User: How does a binder grip a surface with so few large side chains? The target is a globin domain-containing protein from Nocardia, possibly just one domain of it. The site is mostly helical and rich in alanine and glycine, with scattered larger hydrophobic residues and several acids.

Target sequence: MNIELLQASWKNVEAVGPEAVEYFYNHLFEAAPAVRPMFPEDMADQRKRFLTGLARIVTNVETLAADPSFVQRLGRDHAANGVVAEQYPVAGASLLATLEHFHGDAWTEELAGTWAAAYGAVADIMLGAAEPATV

Starting minibinder: SFFFSPESLYAMAKAYFEYMKVQGGYLAKRYGGLEEYMKLKDKFEDALENGEMTEEVFEKFFKEYESFRKKLAKALLEDLKN

Backbone model:
């Protein structure tokens, strides 16, 4: 995975972070209306939390393998709220659509694949943290 | 169930398919299994366009793709060791 490409791509979106997160949730709720009840009616705090959490993950992606604790906690919290494995790719689709929208002509197959691979790695850590230990 | 209505299931399955195409295409191009990827993609696309998308059908495709993806995740890990 090309961490430098991922982080450089994130900088293109970071300046419009609040708008990007709003676009993400609008896209998610249109694409997957069934997930809407899992979120509060007033999304302002949820949007801020998502932006902060995403920025933290991307900024610290180089150390994720050595210290996955933040992502593991996110995974346990999502599982406690009823999020299942099938919903992670659905949210991933909305993330990719959002990144595409705000990158415009700068969006490439390589960027899309890099973000999808990074998202899959994070989701694997989140889902792994939610599973009971094997006996 | 994580789905509430046929319309909600279809919308979620469609979003999943778009994600699967990006991720699976990327991994298959780099780590092999392009023929297996194309069979999964074509089968899922056919179910979306011409078939009935039920929770059972969606779960089957999800499990099949995850099995394929996990093989490529192993290849990715082997590549990173070198």
């Amino acid at each position: 995975m090309n961490i430098e490409l991922l982080q450089a791509s994130w900088k293109n979106v970071e300046a419009v972070g609040p708008e990007a997160v709003e676009y993400f949730y609008n896209h998610l709720f249109e694409a997957a209306p069934a997930v809407r009840p899992m979120f509060p009616e007033d999304m302002a705090d949820q949007r801020k939390r998502f932006l902060t959490g995403l920025a933290r993950i991307v900024t610290n992606v180089e150390t994720l393998a050595a210290d996955p604790s933040f992502v593991q906690r996110l995974g346990r919290d999502h599982a406690a709220n009823g999020v299942v494995a099938e919903q992670y790719p659905v949210a991933g689709a909305s993330l990719l659509a959002t990144l595409e929208h705000f990158h415009g002509d700068a969006w490439t197959e390589e960027l899309a694949g890099t973000w999808a691979a990074a998202y899959g790695a994070v989701a694997d850590i989140m889902l792994g943290a939610a599973e009971p230990a094997t006996v | 169930s994580f789905f509430f209505s046929p319309e909600s299931l279809y919308a979620m399955a469609k979003a999943y398919f778009e994600y699967m195409k990006v991720q699976g295409g990327y991994l298959a191009k780099r780590y092999g299994g392009l023929e297996e990827y194309m069979k999964l993609k074509d089968k899922f696309e056919d179910a979306l366009e011409n078939g009935e998308m039920t929770e059972e059908v969606f779960e089957k495709f999800f499990k099949e793709y995850e099995s394929f993806r996990k093989k490529l995740a192993k290849a990715l890990l082997e590549d990173l060791k070198n």

Expert: Small side chains leave the backbone exposed, so this 82-residue binder has to accommodate peptide groups as well as nonpolar patches and negative charges. It starts out using mainly its first and third helices. Every structure and binding effect described here, however reasonable it sounds, is computed rather than measured.

User: What does Gln23Met/Glu59Lys do to the binder?

Expert: Gln23, in helix 1, hydrogen-bonds to the backbone of target Ala116, while Glu59, in helix 3, sits against the like charge of target Glu86. The variant ranks about the same, so the starting design remains the parent, the one that further mutations build on. Met23 touches target Ala116 and Ala117, Lys59 only grazes Glu86, and binder Tyr19 takes up a backbone bond to Ala116. Removing the apparent repulsion brings no net gain in this pairing.

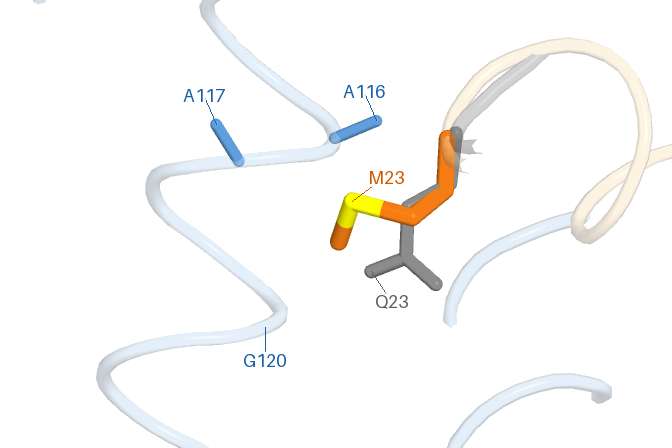
Gln23Met beside target Ala116, Ala117 and Gly120, with the old side chain gray, the new one orange and target residues blue. These views use one predicted model apiece and draw its polar contacts as dashes; some don't hold up in repeat predictions, and the text doesn't count them.

User: How about Met12Phe/Asp42Asn?

Expert: Met12, in helix 1, rests on target Val90, and Asp42, in helix 2, has no lasting contact with the target. The pair is predicted to be helpful and becomes the parent. Phe12 keeps Val90 and adds target Ala32, Glu86 and Gln87. Elsewhere, binder Tyr19 replaces Gln23 in bonding to target Ala116, and binder Leu80 meets target Ile3. The ring plausibly fills more space between the target's helices, though neither mutation is tested alone.

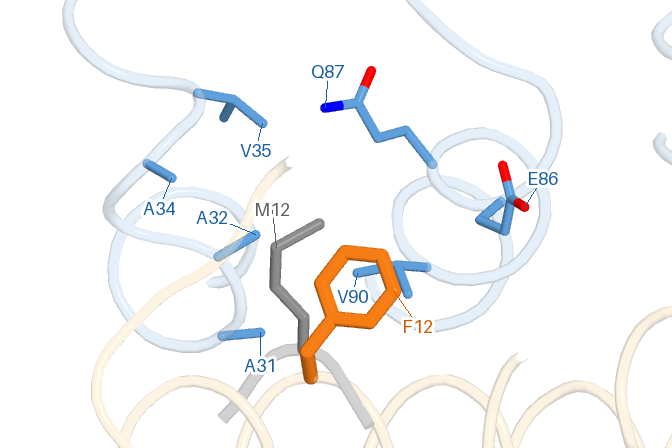
Met12Phe among target residues including Ala32, Glu86, Gln87 and Val90.

User: And Phe4Leu?

Expert: Phe4, in the binder's opening loop, lies against target Ala34. The mutation is predicted to be harmless, and the parent stays. Leucine makes the same contact, suggesting that this small patch needs no ring.

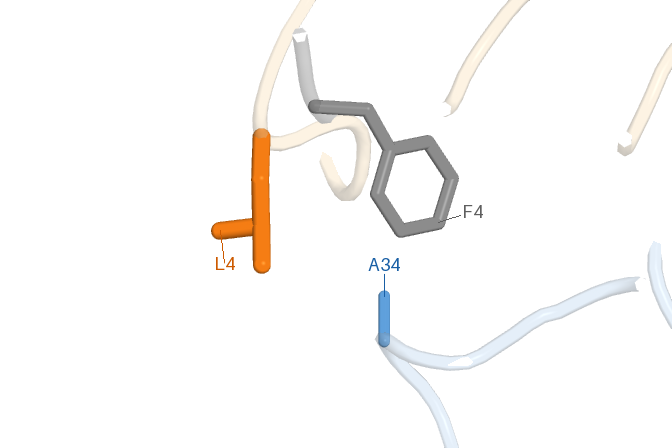
Phe4Leu next to target Ala34.

User: What happens with Tyr26Leu/Lys29His?

Expert: Both are in helix 1, where Tyr26 covers target Gly113, Thr114 and Ala117, and Lys29 forms a salt bridge with target Glu109. The result is a large predicted loss. Leu26 reaches only Gly113, and His29 finds no stable partner. Reduced coverage, the missing charge pair or both could be responsible.

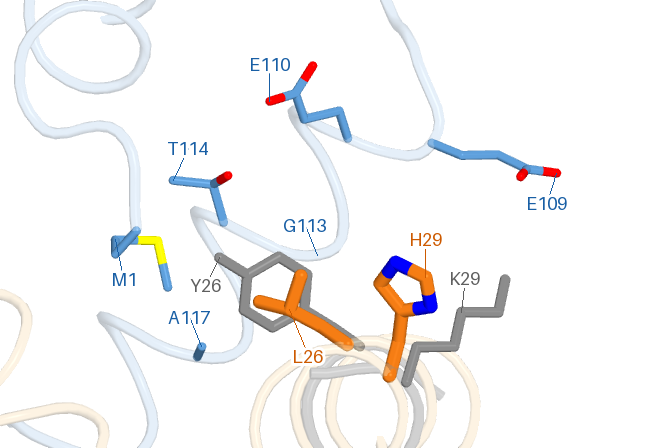
Tyr26Leu/Lys29His with target Glu109, Gly113, Thr114 and Ala117.

User: What about Tyr19Leu?

Expert: From helix 1, Tyr19 contacts target Pro89, Gly92, Ala93, Leu96, Ala116 and Tyr119, and hydrogen-bonds to the Ala116 backbone. This variant ranks far worse. Leucine keeps most of those neighbours but loses Tyr119 and the bond, which passes to binder Gln23. It is probably too short to fill the space over the target's glycine and alanines.

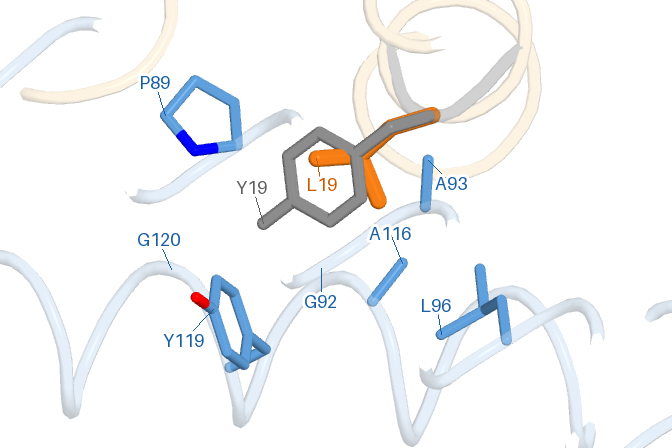
Tyr19Leu amid target Pro89, Gly92, Ala93, Leu96, Ala116 and Tyr119.

User: How does Tyr16Arg/Tyr19His fare?

Expert: Tyr16 leans on target Pro89, one helical turn from Tyr19 and its broad patch of contacts. Changing both is predicted to be very harmful. Arg16 touches target Glu86 and Pro89, while His19 loses target Ala93, Leu96, Tyr119 and the backbone bond. A smaller, more polar ring likely suits that patch poorly, although the arginine may share the blame.

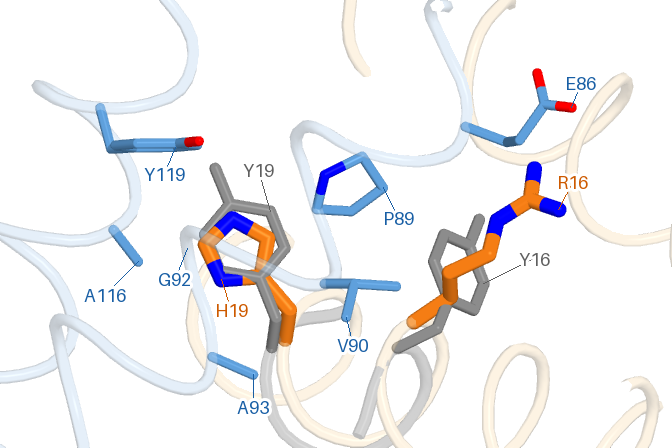
Tyr16Arg/Tyr19His near target Glu86, Pro89, Gly92 and Ala116.

User: And Ala11Trp/Phe62Lys?

Expert: Ala11, in helix 1, just brushes target Ala31, and Phe62, in helix 3, lies over target Ala85 and Glu86. The pair ranks far below the parent. Trp11 makes no persistent contact, Lys62 forms a salt bridge with Glu86, and binder Tyr19 lets go of target Ala116. An exposed charge pair may be a poor trade for the ring's packing, but the tryptophan's effect cannot be separated out.

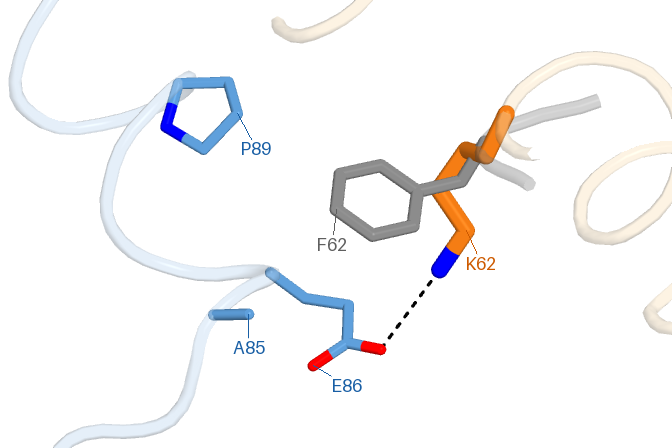
Phe62Lys beside target Ala85, Glu86 and Pro89.

User: What does Phe4Ile do?

Expert: It replaces the loop ring that touches target Ala34, with no predicted gain or loss, so the parent is kept. Isoleucine also meets Ala34, which seems content with differently shaped hydrophobic partners.

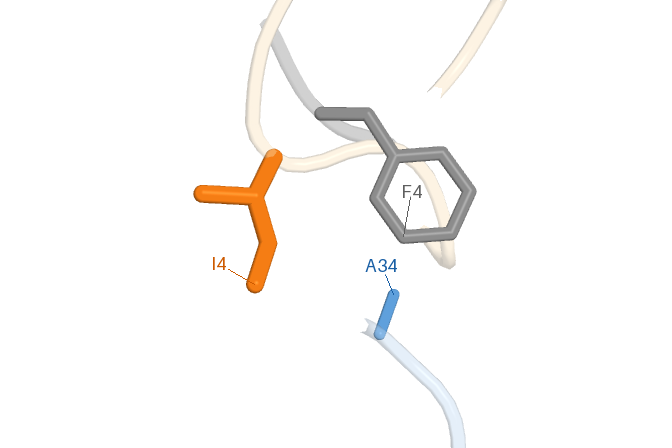
Phe4Ile next to target Ala34.

User: What about Lys43Glu?

Expert: Lys43 sits in helix 2, without a regular partner on the target. The charge reversal is predicted to be harmful. Glu43 has no partner either, and binder Gln23 regains its bond to target Ala116, so the contacts do not explain the loss.

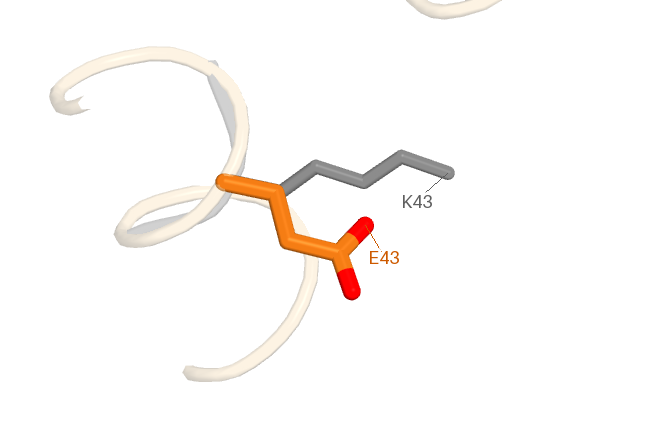
Lys43Glu, with no target residue close enough to be drawn.

User: And Phe62Ile?

Expert: Here the ring over target Ala85 and Glu86 is the only thing changed, and the predicted loss is large. Ile62 hardly reaches Glu86, binder Phe58 also loses that residue, and binder Tyr19 comes away from target Ala116. Hydrophobicity alone appears insufficient at position 62, where the ring's reach and flat face probably matter.

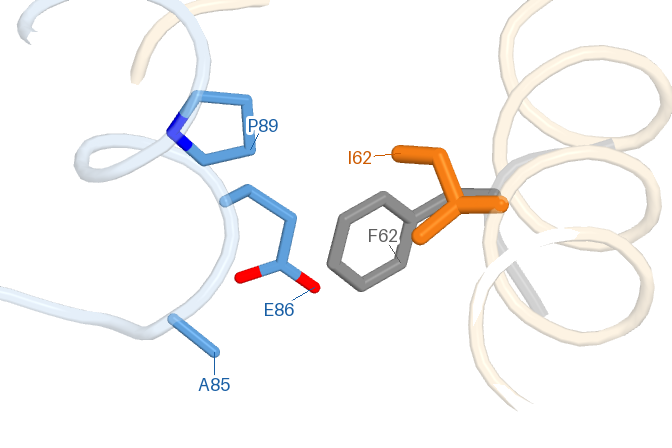
Phe62Ile beside target Ala85, Glu86 and Pro89.

User: How does Tyr16Trp/Phe62Arg compare with the parent?

Expert: In the parent, Tyr16 meets target Pro89 and Phe62 covers target Ala85 and Glu86. The variant ranks far worse. Trp16 keeps Pro89, but Arg62 touches only Glu86, with no salt bridge, and binder Phe58 and Glu59 both lose contact with that glutamate. This fits a need for the ring at 62, without clearing the tryptophan.

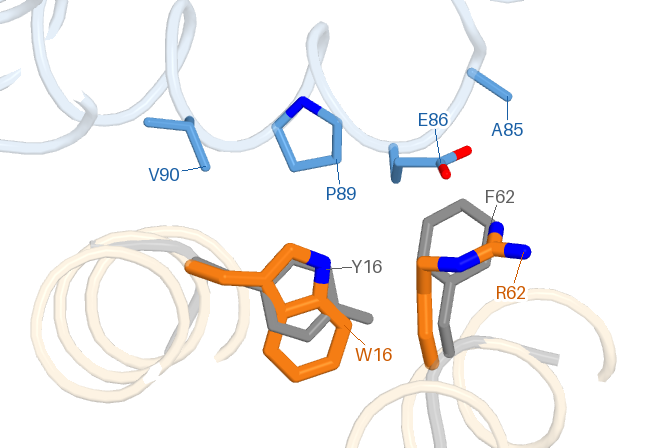
Tyr16Trp/Phe62Arg with target Ala85, Glu86, Pro89 and Val90.

User: What comes of Tyr16Leu/Phe58Lys?

Expert: Tyr16 rests on target Pro89, and Phe58, in helix 3, on target Glu86. Together the mutations give a predicted loss. Leu16 still touches Pro89, whereas Lys58 forms no lasting contact despite its complementary charge. Lost packing against the glutamate is a plausible cause, though the smaller residue at 16 could contribute.

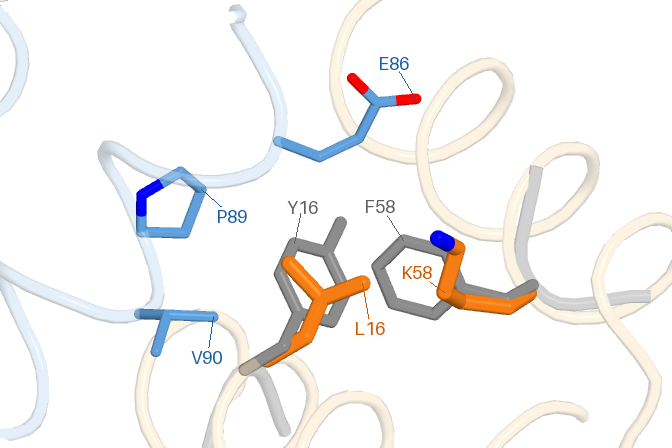
Tyr16Leu/Phe58Lys near target Glu86, Pro89 and Val90.

User: And Phe4Leu/Tyr19Phe?

Expert: Phe4 touches target Ala34, while Tyr19 spans the patch from target Pro89 to Tyr119 and bonds to the Ala116 backbone. This variant ranks better and is the new parent. Leu4 keeps Ala34, and Phe19 keeps all the tyrosine's neighbours without the hydrogen bond. Since Phe4Leu alone is neutral, the gain likely comes from Tyr19Phe. Stripping water from the hydroxyl may cost more than its bond repays, and phenylalanine preserves the reach that leucine and histidine lack.

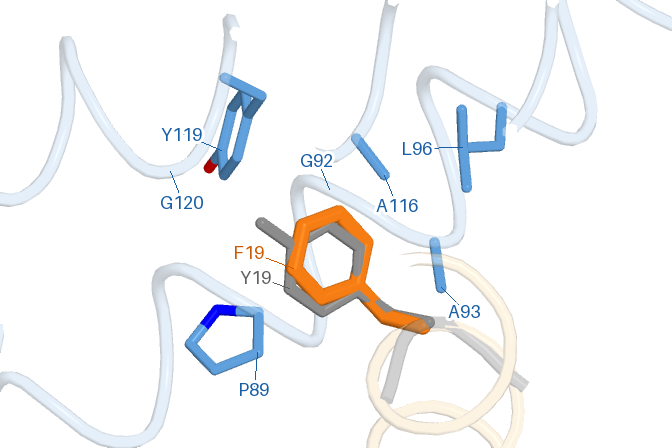
Tyr19Phe amid target Pro89, Gly92, Ala93, Leu96, Ala116 and Tyr119.

User: What does Glu59Lys/Leu76Gln do?

Expert: Both are in helix 3, with Glu59 beside target Glu86 and Leu76 against target Ala117. The ranking is essentially unchanged, so neither is carried forward. Lys59 again only skims Glu86, and Gln76 hydrogen-bonds to the Ala117 backbone, perhaps making up for the nonpolar contact it replaces.

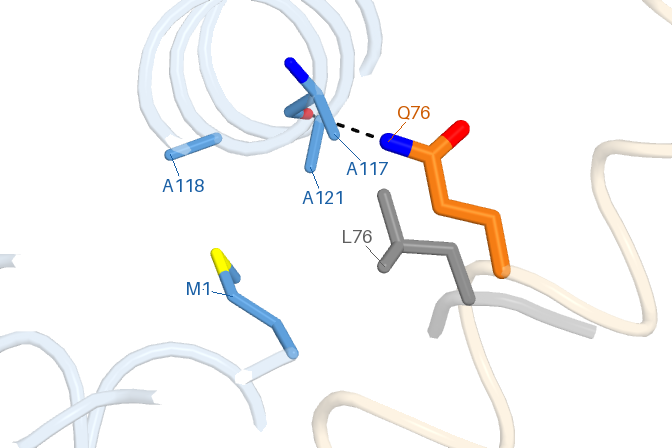
Leu76Gln with target Met1, Ala117, Ala118 and Ala121.

User: How about Tyr16Phe?

Expert: Tyr16 lies against target Pro89. Removing its hydroxyl is predicted to be harmless, and the parent stands. Phe16 holds the same contact, so the hydroxyl seems to matter little here.

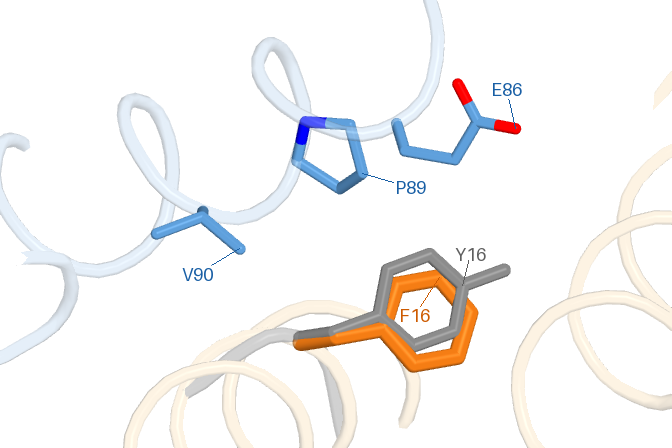
Tyr16Phe near target Glu86, Pro89 and Val90.

User: And Phe58Asp?

Expert: Phe58 presses against target Glu86, and the aspartate variant ranks worse. Asp58 has no stable contact. Farther off, binder Leu4 loses target Ala34 and binder Phe12 loses target Ala31 and Ala32, while binder Phe2 gains contacts. Because lysine also disengages here, lost packing is a likelier common explanation than charge repulsion alone.

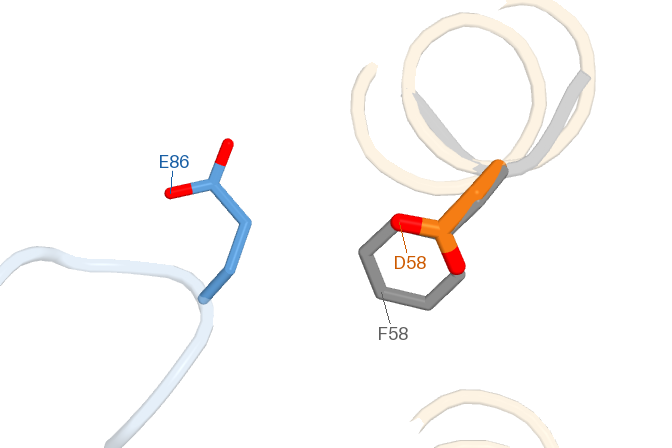
Phe58Asp beside target Glu86.

User: What happens with Leu76Val?

Expert: Leu76 sits on target Ala117. Shortening it brings a predicted gain, and this variant becomes the parent. Val76 keeps Ala117, binder Gln23 bonds to target Ala116 as binder Val22 leaves it, and binder Arg30 meets target Met1. A smaller side chain may let the helices settle differently, but the contact at 76 does not itself explain the improvement.

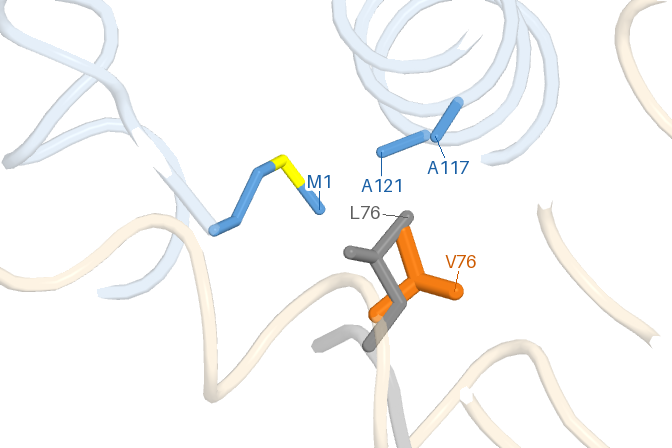
Leu76Val with target Met1, Ala117 and Ala121.

User: What about Tyr26Trp/Leu77Phe?

Expert: Tyr26 covers target Gly113 and Ala117, and Leu77, in helix 3, touches target Leu64 and Ala65. Enlarging both is predicted to be harmful. Trp26 adds no new partner, Phe77 loses its hold, and binder Val76 parts from Ala117. The binder's Gln23 hydrogen bond and Arg30 contact also go. The extra bulk may disturb the fit, through either mutation or both.

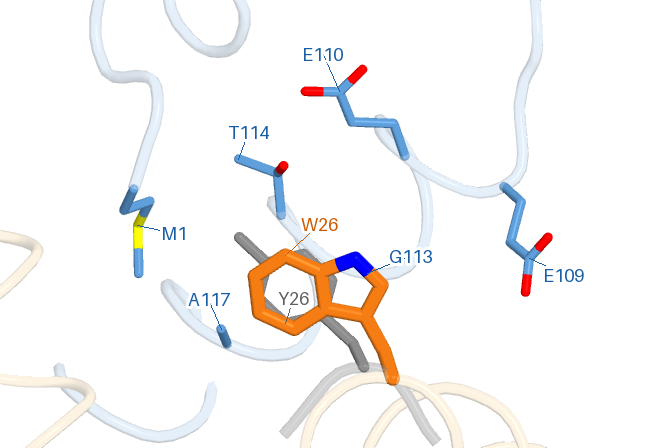
Tyr26Trp near target Met1, Gly113, Thr114 and Ala117.

User: Which design ranks best overall?

Expert: The one carrying Phe4Leu/Met12Phe/Tyr19Phe/Asp42Asn/Leu76Val. It ranks far better than the start, and its interface is predicted with confidence.

Final sequence: SFFLSPESLYAFAKAYFEFMKVQGGYLAKRYGGLEEYMKLKNKFEDALENGEMTEEVFEKFFKEYESFRKKLAKAVLEDLKN

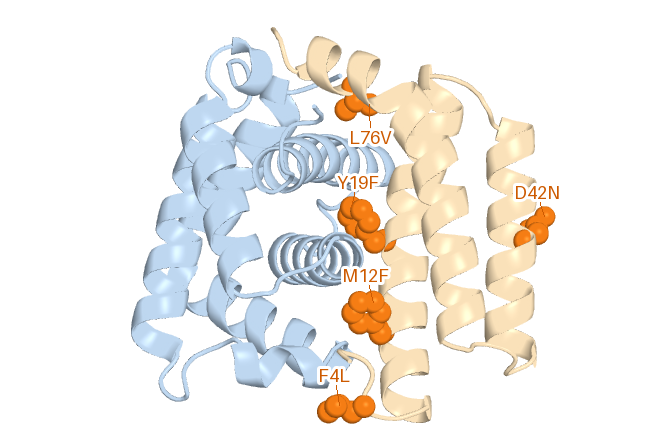
The whole final complex, with the target pale blue, the binder pale orange and the side chains that differ from the start as orange spheres.

User: So what does this target want from a binder?

Expert: The predictions favor aromatic rings laid over its small residues. In binder helix 1, that means phenylalanine at 19, reaching from target Pro89 to Tyr119, and probably phenylalanine at 12 against target Val90. Tyrosine or phenylalanine serves at 16. Binder Tyr26 and Lys29, the latter paired with target Glu109, look worth keeping, though the evidence comes from double mutations.

In helix 3, they favor phenylalanines at 58 and 62 against target Glu86, even though it is charged, and a compact valine at 76. The best model also keeps binder Leu77 on target Leu64 and Ala65, and an untested salt bridge from binder Arg69 to target Asp124. Position 4 accepts several hydrophobic shapes, and variants reversing the charge at 59 show no benefit.

The predictions argue against smaller side chains at 19, isoleucine at 62, charged replacements for the rings at 58 and 62, added bulk at 26 and 77 together, and glutamate at 43. On this surface, a modelled hydrogen bond or salt bridge is generally a weaker guide than how well a side chain covers its patch.